The target is a DUF302 domain-containing protein from a Gammaproteobacteria bacterium.

Target sequence: MLVAACLSACAPARGHVQTPIIHAETRTKTFENVVFDLEFAITQRNFRITGRNDIGRGIRARGVKDFPQAMIIHFCNLTLAQEALELDPLFITHMPCRVAVYDHGERVTVTTTSLPEDSDEPRVNAFSRKLNIMLRRILNFAVQ

Starting nanobody, numbered sequentially along the chain: EVQLVESGGGLVQAGGSLRLSCVASGITLEDHLNAWYRQPPGNERDWVATISSYGTKYADSVKGRFTVSRDNAKNTLYLQMNSLEPEDTATYYCWDNFDDIWGQGTLVTVSS

Computed backbone of the complex, before any changes:
């Protein structure tokens, strides 16, 4: 009776549309060193960096002079992109891959959203798992 | 037109030095990630060094002997190669990651 009400109110994560975050952090490396190692790891896996959004600089330029360093790195691999789009054209909504770097003061975090692995198509899920493994390795390298 | 052009390669004796240059046109290297790679005869292309606004990194085999640098005003990437060894013999390529552009390469031959 109470369990049934809880199950209805706490509908499974799929009904909530939860997208997990891939997260890594360091308390010993500077923001700049993390960004360098992140970009290096991206390039070593044959990704092209397609852009940066220096959000922290933009906010500071608007007058918030002590706002933390915050940056988003965008990257792509067209061979992987072709593979993904041939499996499911809706993969384009996840492109390009993006990773956020944020300086909390006492630590620097590196985060990205993972690709969903819970679709009805097993080959789509297998591709998502492969890319999420690559993303995890890239983020872990950046903080080590 | 977009291109990277390497120069400065040649024949040098072991222990010698060379400075390679990579001049970019049609793109701006500033704030990009750039790298040097090399391809020894009959082998795969190997990473040598990377530079961006956030730092530099070197392959273990060249660390302490090679220095990568960039002159943004001249839109030029450099590789200073000291204490050259015969195993450094290769065609050296510069690369811009943001535009995925490679140079055509410059040959470095290190004789014993």

All structures and outcomes here are computed, with each design judged by a score of its predicted interface and never by an assay.

## Trial 1: L33M

Binder L33, in CDR1, lies against target E39, T43 and I49. With L33M, computed binding goes down sharply. Methionine keeps E39 but trades T43 and I49 for target F36 and F40, while binder S52 reaches F36 and binder K57 pairs with target D37. These gains do not compensate, which suggests that branched leucine fits between the target's helix and strand better than a flexible, unbranched chain.

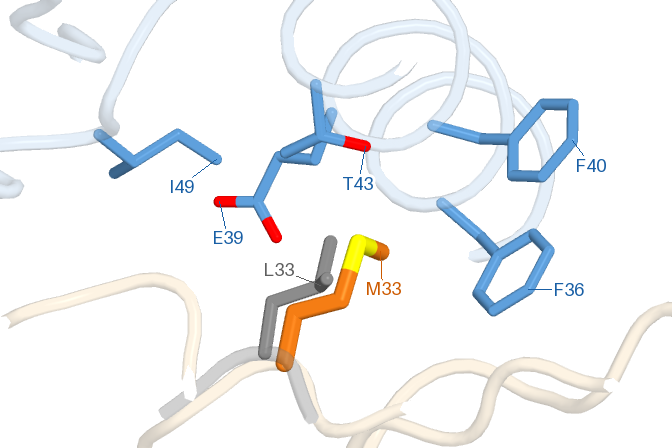
L33M near target F36, E39, F40, T43 and I49, with the old side chain gray, the new one orange and target residues blue. In every panel, a dashed line is a polar contact in that particular model; some don't hold up in repeat predictions, and the text doesn't count them.

## Trial 2: D100E

Binder D100, in CDR3, only grazes target R48. D100E scores above the starting design and is carried forward. Glutamate rests against R48, probably because its extra methylene brings it within easier reach of the arginine.

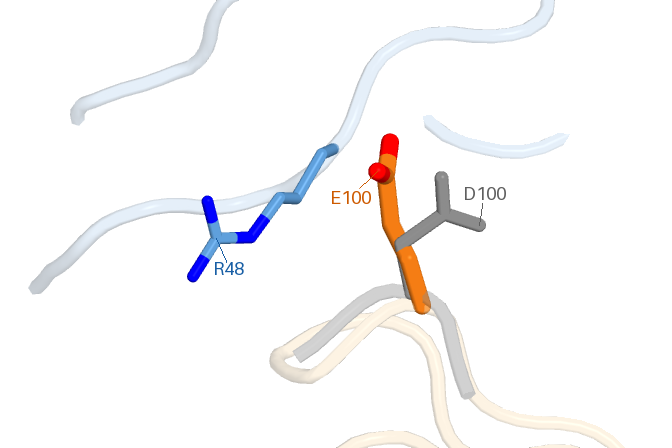
D100E beside target R48.

## Trial 3: F98E

Binder F98, in CDR3, contacts target I49 and R52 and hydrogen-bonds through its backbone to R48. F98E is predicted to be beneficial and is kept. Glutamate retains the backbone bond and the I49 contact and forms a salt bridge with R52, although binder N97 loses touch with R48. Charge pairing apparently suits this arginine-bearing strand better than an aromatic ring does.

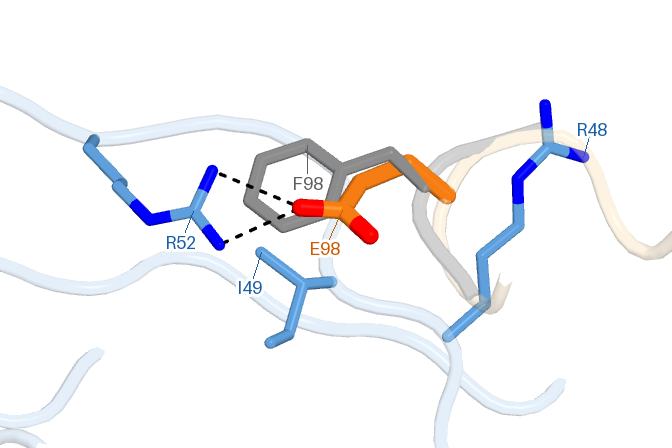
F98E with target R48, I49 and R52.

## Trial 4: D99E

Binder D99, in CDR3, has no consistent contact with the target. D99E is predicted to be neutral and is not adopted. The longer acid also finds no partner, and the salt bridge that binder E100 makes with target R48 in the best design so far disappears. That pair may therefore contribute little.

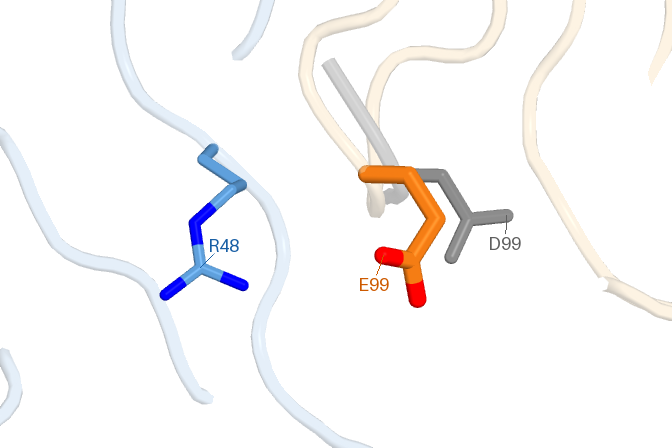
D99E and target R48.

## Trial 5: D31G, Y58A and E100L

Binder D31, in CDR1, hydrogen-bonds through its backbone to target R52. Y58, in CDR2, makes no lasting contact, and E100 lies along target R48 in a salt bridge. Together, D31G, Y58A and E100L are superior by the score, and all three are carried forward.

G31 keeps the backbone bond, A58 stays off the target, and L100 covers R48 without a charge pair. Leucine may suit the aliphatic part of the arginine, but the gain cannot be assigned to any one mutation.

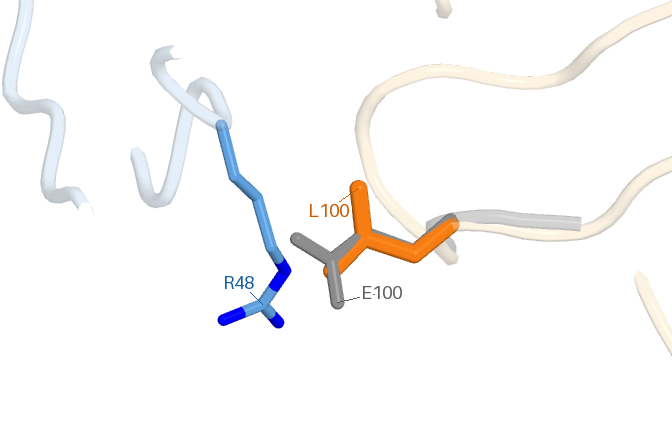
E100L beside target R48.

## Trial 6: G31Q

Binder G31 meets the target only through its backbone bond to R52. G31Q ranks about level with the best design so far, so glycine stays. The bond persists with glutamine, as it does with aspartate and glycine, suggesting that the side chain matters little here.

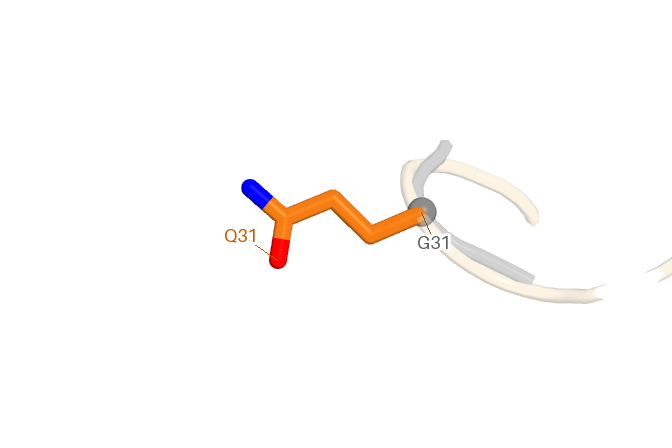
G31Q, with no target residue close enough to be drawn.

## Trial 7: L100F

Binder L100 rests on target R48. Computed binding is essentially unchanged by L100F, and leucine is retained. Phenylalanine makes the same contact, so reaching the arginine seems to matter more than the exact shape of the side chain.

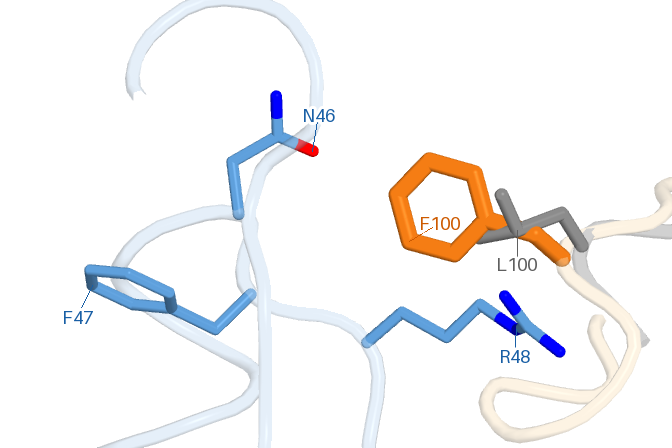
L100F near target N46, F47 and R48.

## Trial 8: Y54E

Binder Y54, in CDR2, sits against target E32, V35, F36 and M71. Y54E is predicted to be strongly deleterious. The variant cannot be placed reliably on the target, so its contacts are unknown. A likely cause is that glutamate removes the ring from a largely hydrophobic patch and brings a negative charge close to E32.

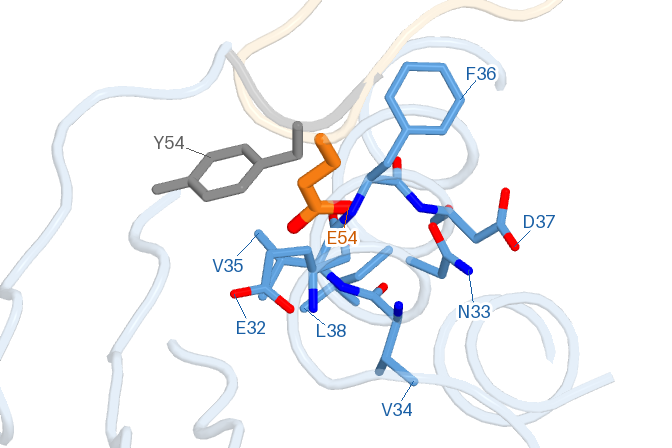
Y54E laid onto the earlier design's pose, near target E32, V35, F36 and D37.

## Trial 9: G31D, K57R and E98D

Binder G31 makes its backbone bond to target R52, and K57, in CDR2, lies across target F36 and F40. E98 contacts I49, pairs with R52 and bonds through its backbone to R48. The combination of G31D, K57R and E98D scores far below the best design so far.

D31 keeps its bond, and R57 keeps both phenylalanines while adding a salt bridge to target D37. The shorter D98 holds R48 and R52 but loses I49, and binder W95 leaves target T43. Looser packing around CDR3 may outweigh the added charge pair, though no mutation is isolated.

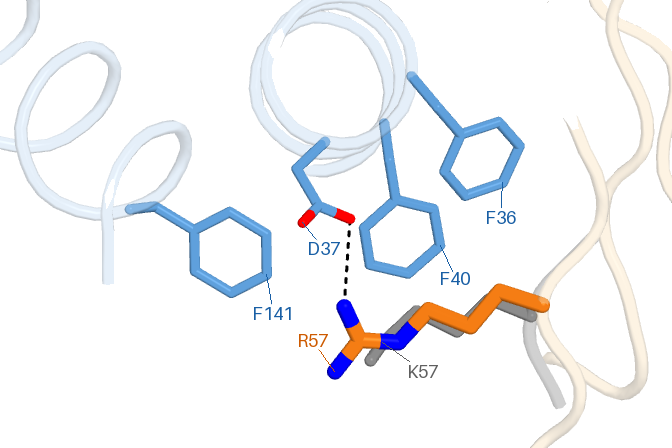
K57R with target F36, D37, F40 and F141.

## Trial 10: L33P, S52H and Y54W

Binder L33 contacts target E39, T43 and I49. In CDR2, S52 touches target F36, and Y54 covers E32, V35, F36 and M71. With L33P, S52H and Y54W, the design ranks far worse, and its position on the target is uncertain. Proline could distort CDR1, and the larger rings could crowd the helix around F36, but these possibilities cannot be separated.

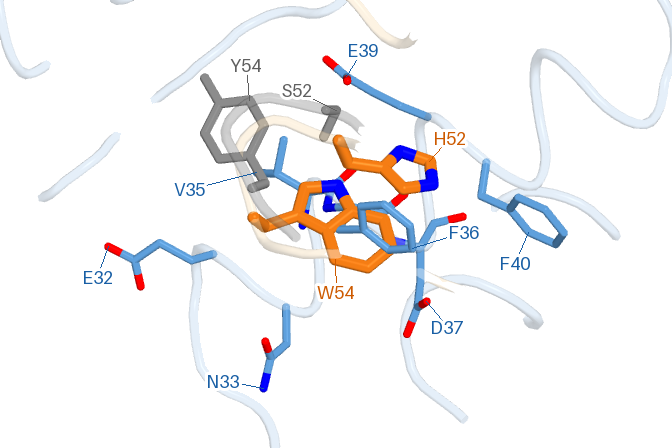
Y54W and S52H laid onto the earlier design's pose, near target E32, V35, F36, E39 and F40.

## Trial 11: S52Q, Y54K and L100T

Binder S52 and Y54 share target F36, with Y54 also reaching E32, V35 and M71, while binder L100 lies on target R48. Computed binding goes down steeply with S52Q, Y54K and L100T, and no dependable binding arrangement emerges. Loss of the tyrosine is a plausible cause, since Y54E alone has a similar effect, but the other mutations may contribute.

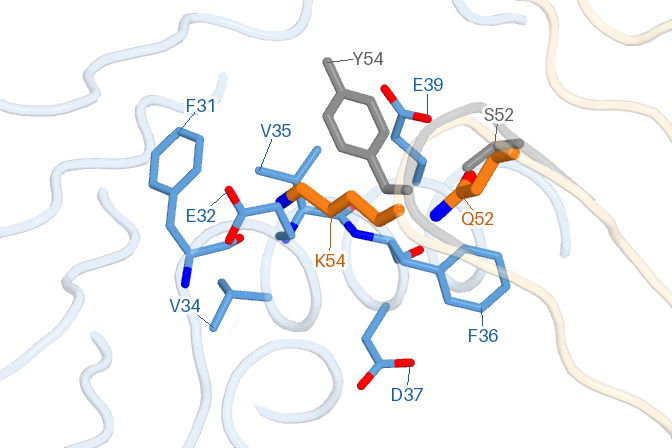
Y54K and S52Q laid onto the earlier design's pose, near target E32, V35, F36 and E39.

## Trial 12: N97E

Binder N97, in CDR3, contacts target T43 and hydrogen-bonds to the backbone of F47 and I49. N97E is markedly inferior by the score, and the model cannot settle on a placement. Asparagine's amide both donates and accepts hydrogen bonds. Glutamate is longer and its carboxylate only accepts them, which probably makes it a poor match for this stretch of backbone.

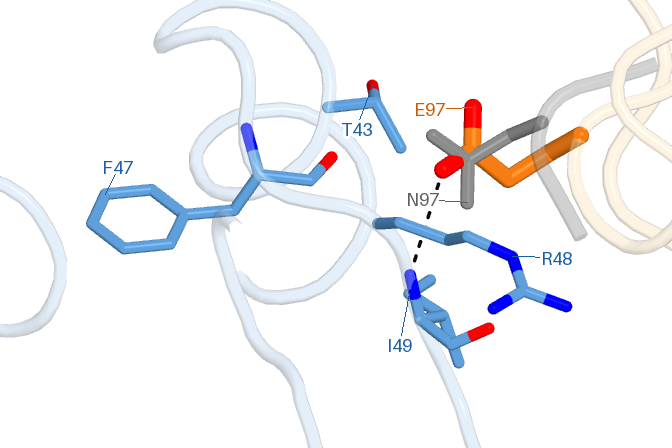
N97E with target T43, F47, R48 and I49.

## Trial 13: N97S

N97S puts a smaller polar residue in place of the binder asparagine that links target T43, F47 and I49. It ranks much worse than the best design so far. Serine makes only a backbone-to-backbone bond with I49, giving up T43 and F47, and binder L33 also loses I49. The hydroxyl appears too short to stand in for the amide.

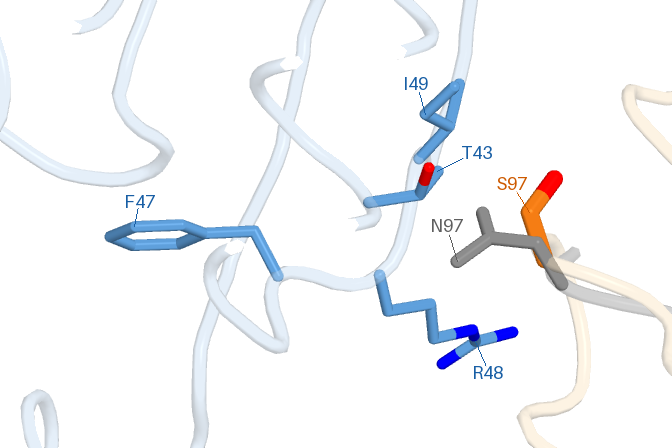
N97S with target T43, F47, R48 and I49.

## Trial 14: N97W

N97W places a large aromatic residue at the same binder position, next to target T43 and the F47 and I49 backbone. The predicted effect is strongly deleterious, with no trustworthy model of the complex. Tryptophan is probably too bulky and cannot reproduce the amide's bonds. Together, the substitutions here point to a need for both asparagine's size and its bonding pattern.

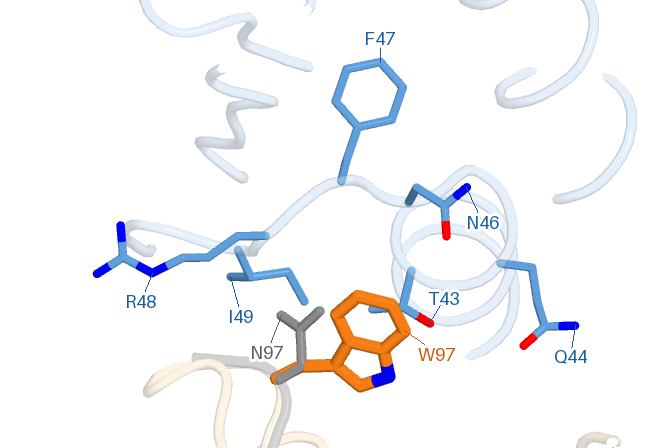
N97W laid onto the earlier design's pose, near target T43, Q44, F47, R48 and I49.

## Trial 15: K57L

Binder K57 extends over target F36 and F40. K57L scores far below the best design so far. The binder shifts, leucine finds no stable contact, and binder S52 and Y54 lose target F36 and E32, respectively. Lysine and arginine both reach the phenylalanines, so a long chain with a positive tip may suit these rings and their acidic surroundings better than a shorter, purely hydrophobic one.

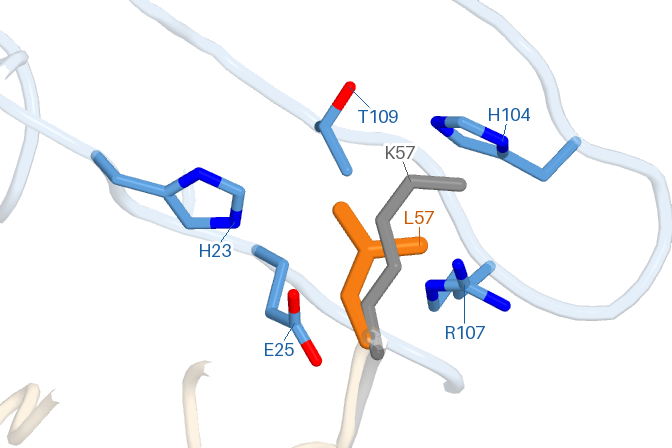
K57L, with the old binder laid onto the new pose, near target H23, E25, H104, R107 and T109.

## Trial 16: L33E

L33E introduces an acid where binder L33 meets target E39, T43 and I49. Computed binding goes down by a wide margin, and the variant has no well-defined placement. Repulsion from E39 and the cost of burying a charge near I49 are likely reasons. Since methionine also ranks poorly, the site appears to select for shape as well as hydrophobicity.

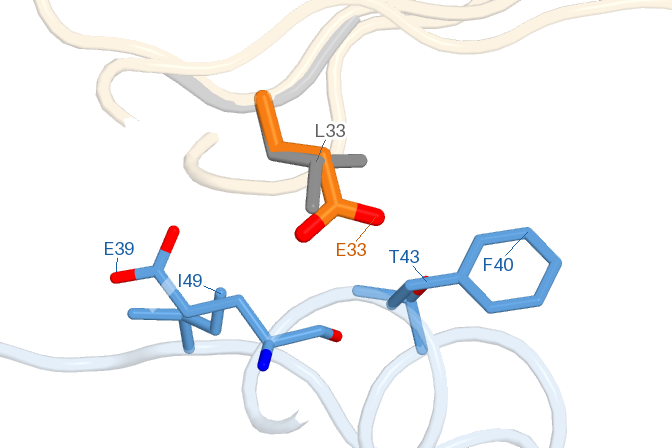
L33E laid onto the earlier design's pose, near target E39, F40, T43 and I49.

## Trial 17: S52N

Binder S52 touches target F36. S52N is predicted to be neutral and is not adopted. Asparagine keeps that contact and adds a hydrogen bond to target E39, but binder Y54 loses F36. The gain and the loss may cancel.

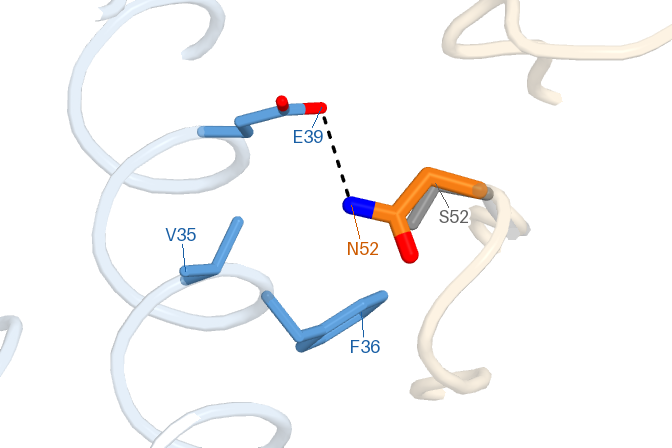
S52N with target V35, F36 and E39.

## The final design

The best design overall comes from trial 5 and differs from the start by D31G, Y58A, F98E and D100L. It ranks far better than the starting nanobody, and its interface is predicted with confidence.

Final sequence: EVQLVESGGGLVQAGGSLRLSCVASGITLEGHLNAWYRQPPGNERDWVATISSYGTKAADSVKGRFTVSRDNAKNTLYLQMNSLEPEDTATYYCWDNEDLIWGQGTLVTVSS

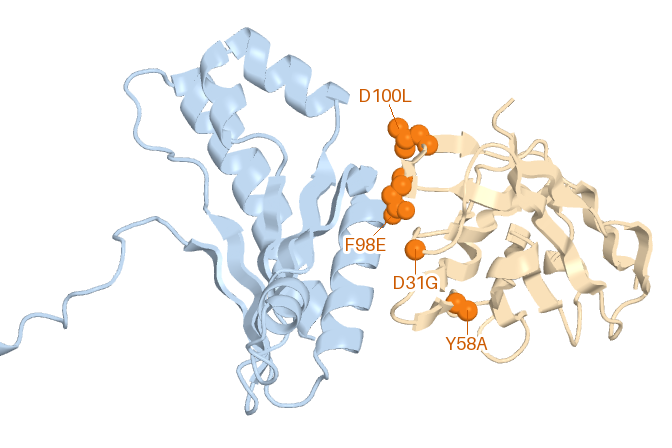
The final complex, with the target pale blue, the binder pale orange and side chains that differ from the start as orange spheres.

## What the predictions favor

On the target helix, the predictions favor covering F36 and F40. Binder W47, T50, S52 and K57 contribute, and Y54 extends the coverage to target V35 and M71. Tyrosine is preferred at binder position 54, lysine at 57, and a small polar residue at 52. Further along, binder W95 contacts target T43, and binder Y37 hydrogen-bonds to target Q44. Binder position 33 needs leucine's compact hydrophobic fit against target E39, T43 and I49.

On the target strand and adjoining loop, the predictions favor asparagine at binder position 97 to bond with the F47 and I49 backbone, and glutamate at 98 to reach both I49 and R52. Binder position 100 benefits from a side chain long enough to lie on target R48, with leucine and phenylalanine scoring alike. Binder positions 31 and 99 tolerate the single changes tried.

The predictions disfavor acids at binder positions 33 and 54, close to target E39 and E32, as well as leucine at 57 and every tested replacement of N97. They also argue against giving up existing packing for extra polar contacts, since neither a salt bridge to target D37 nor a hydrogen bond to E39 accompanies a better score.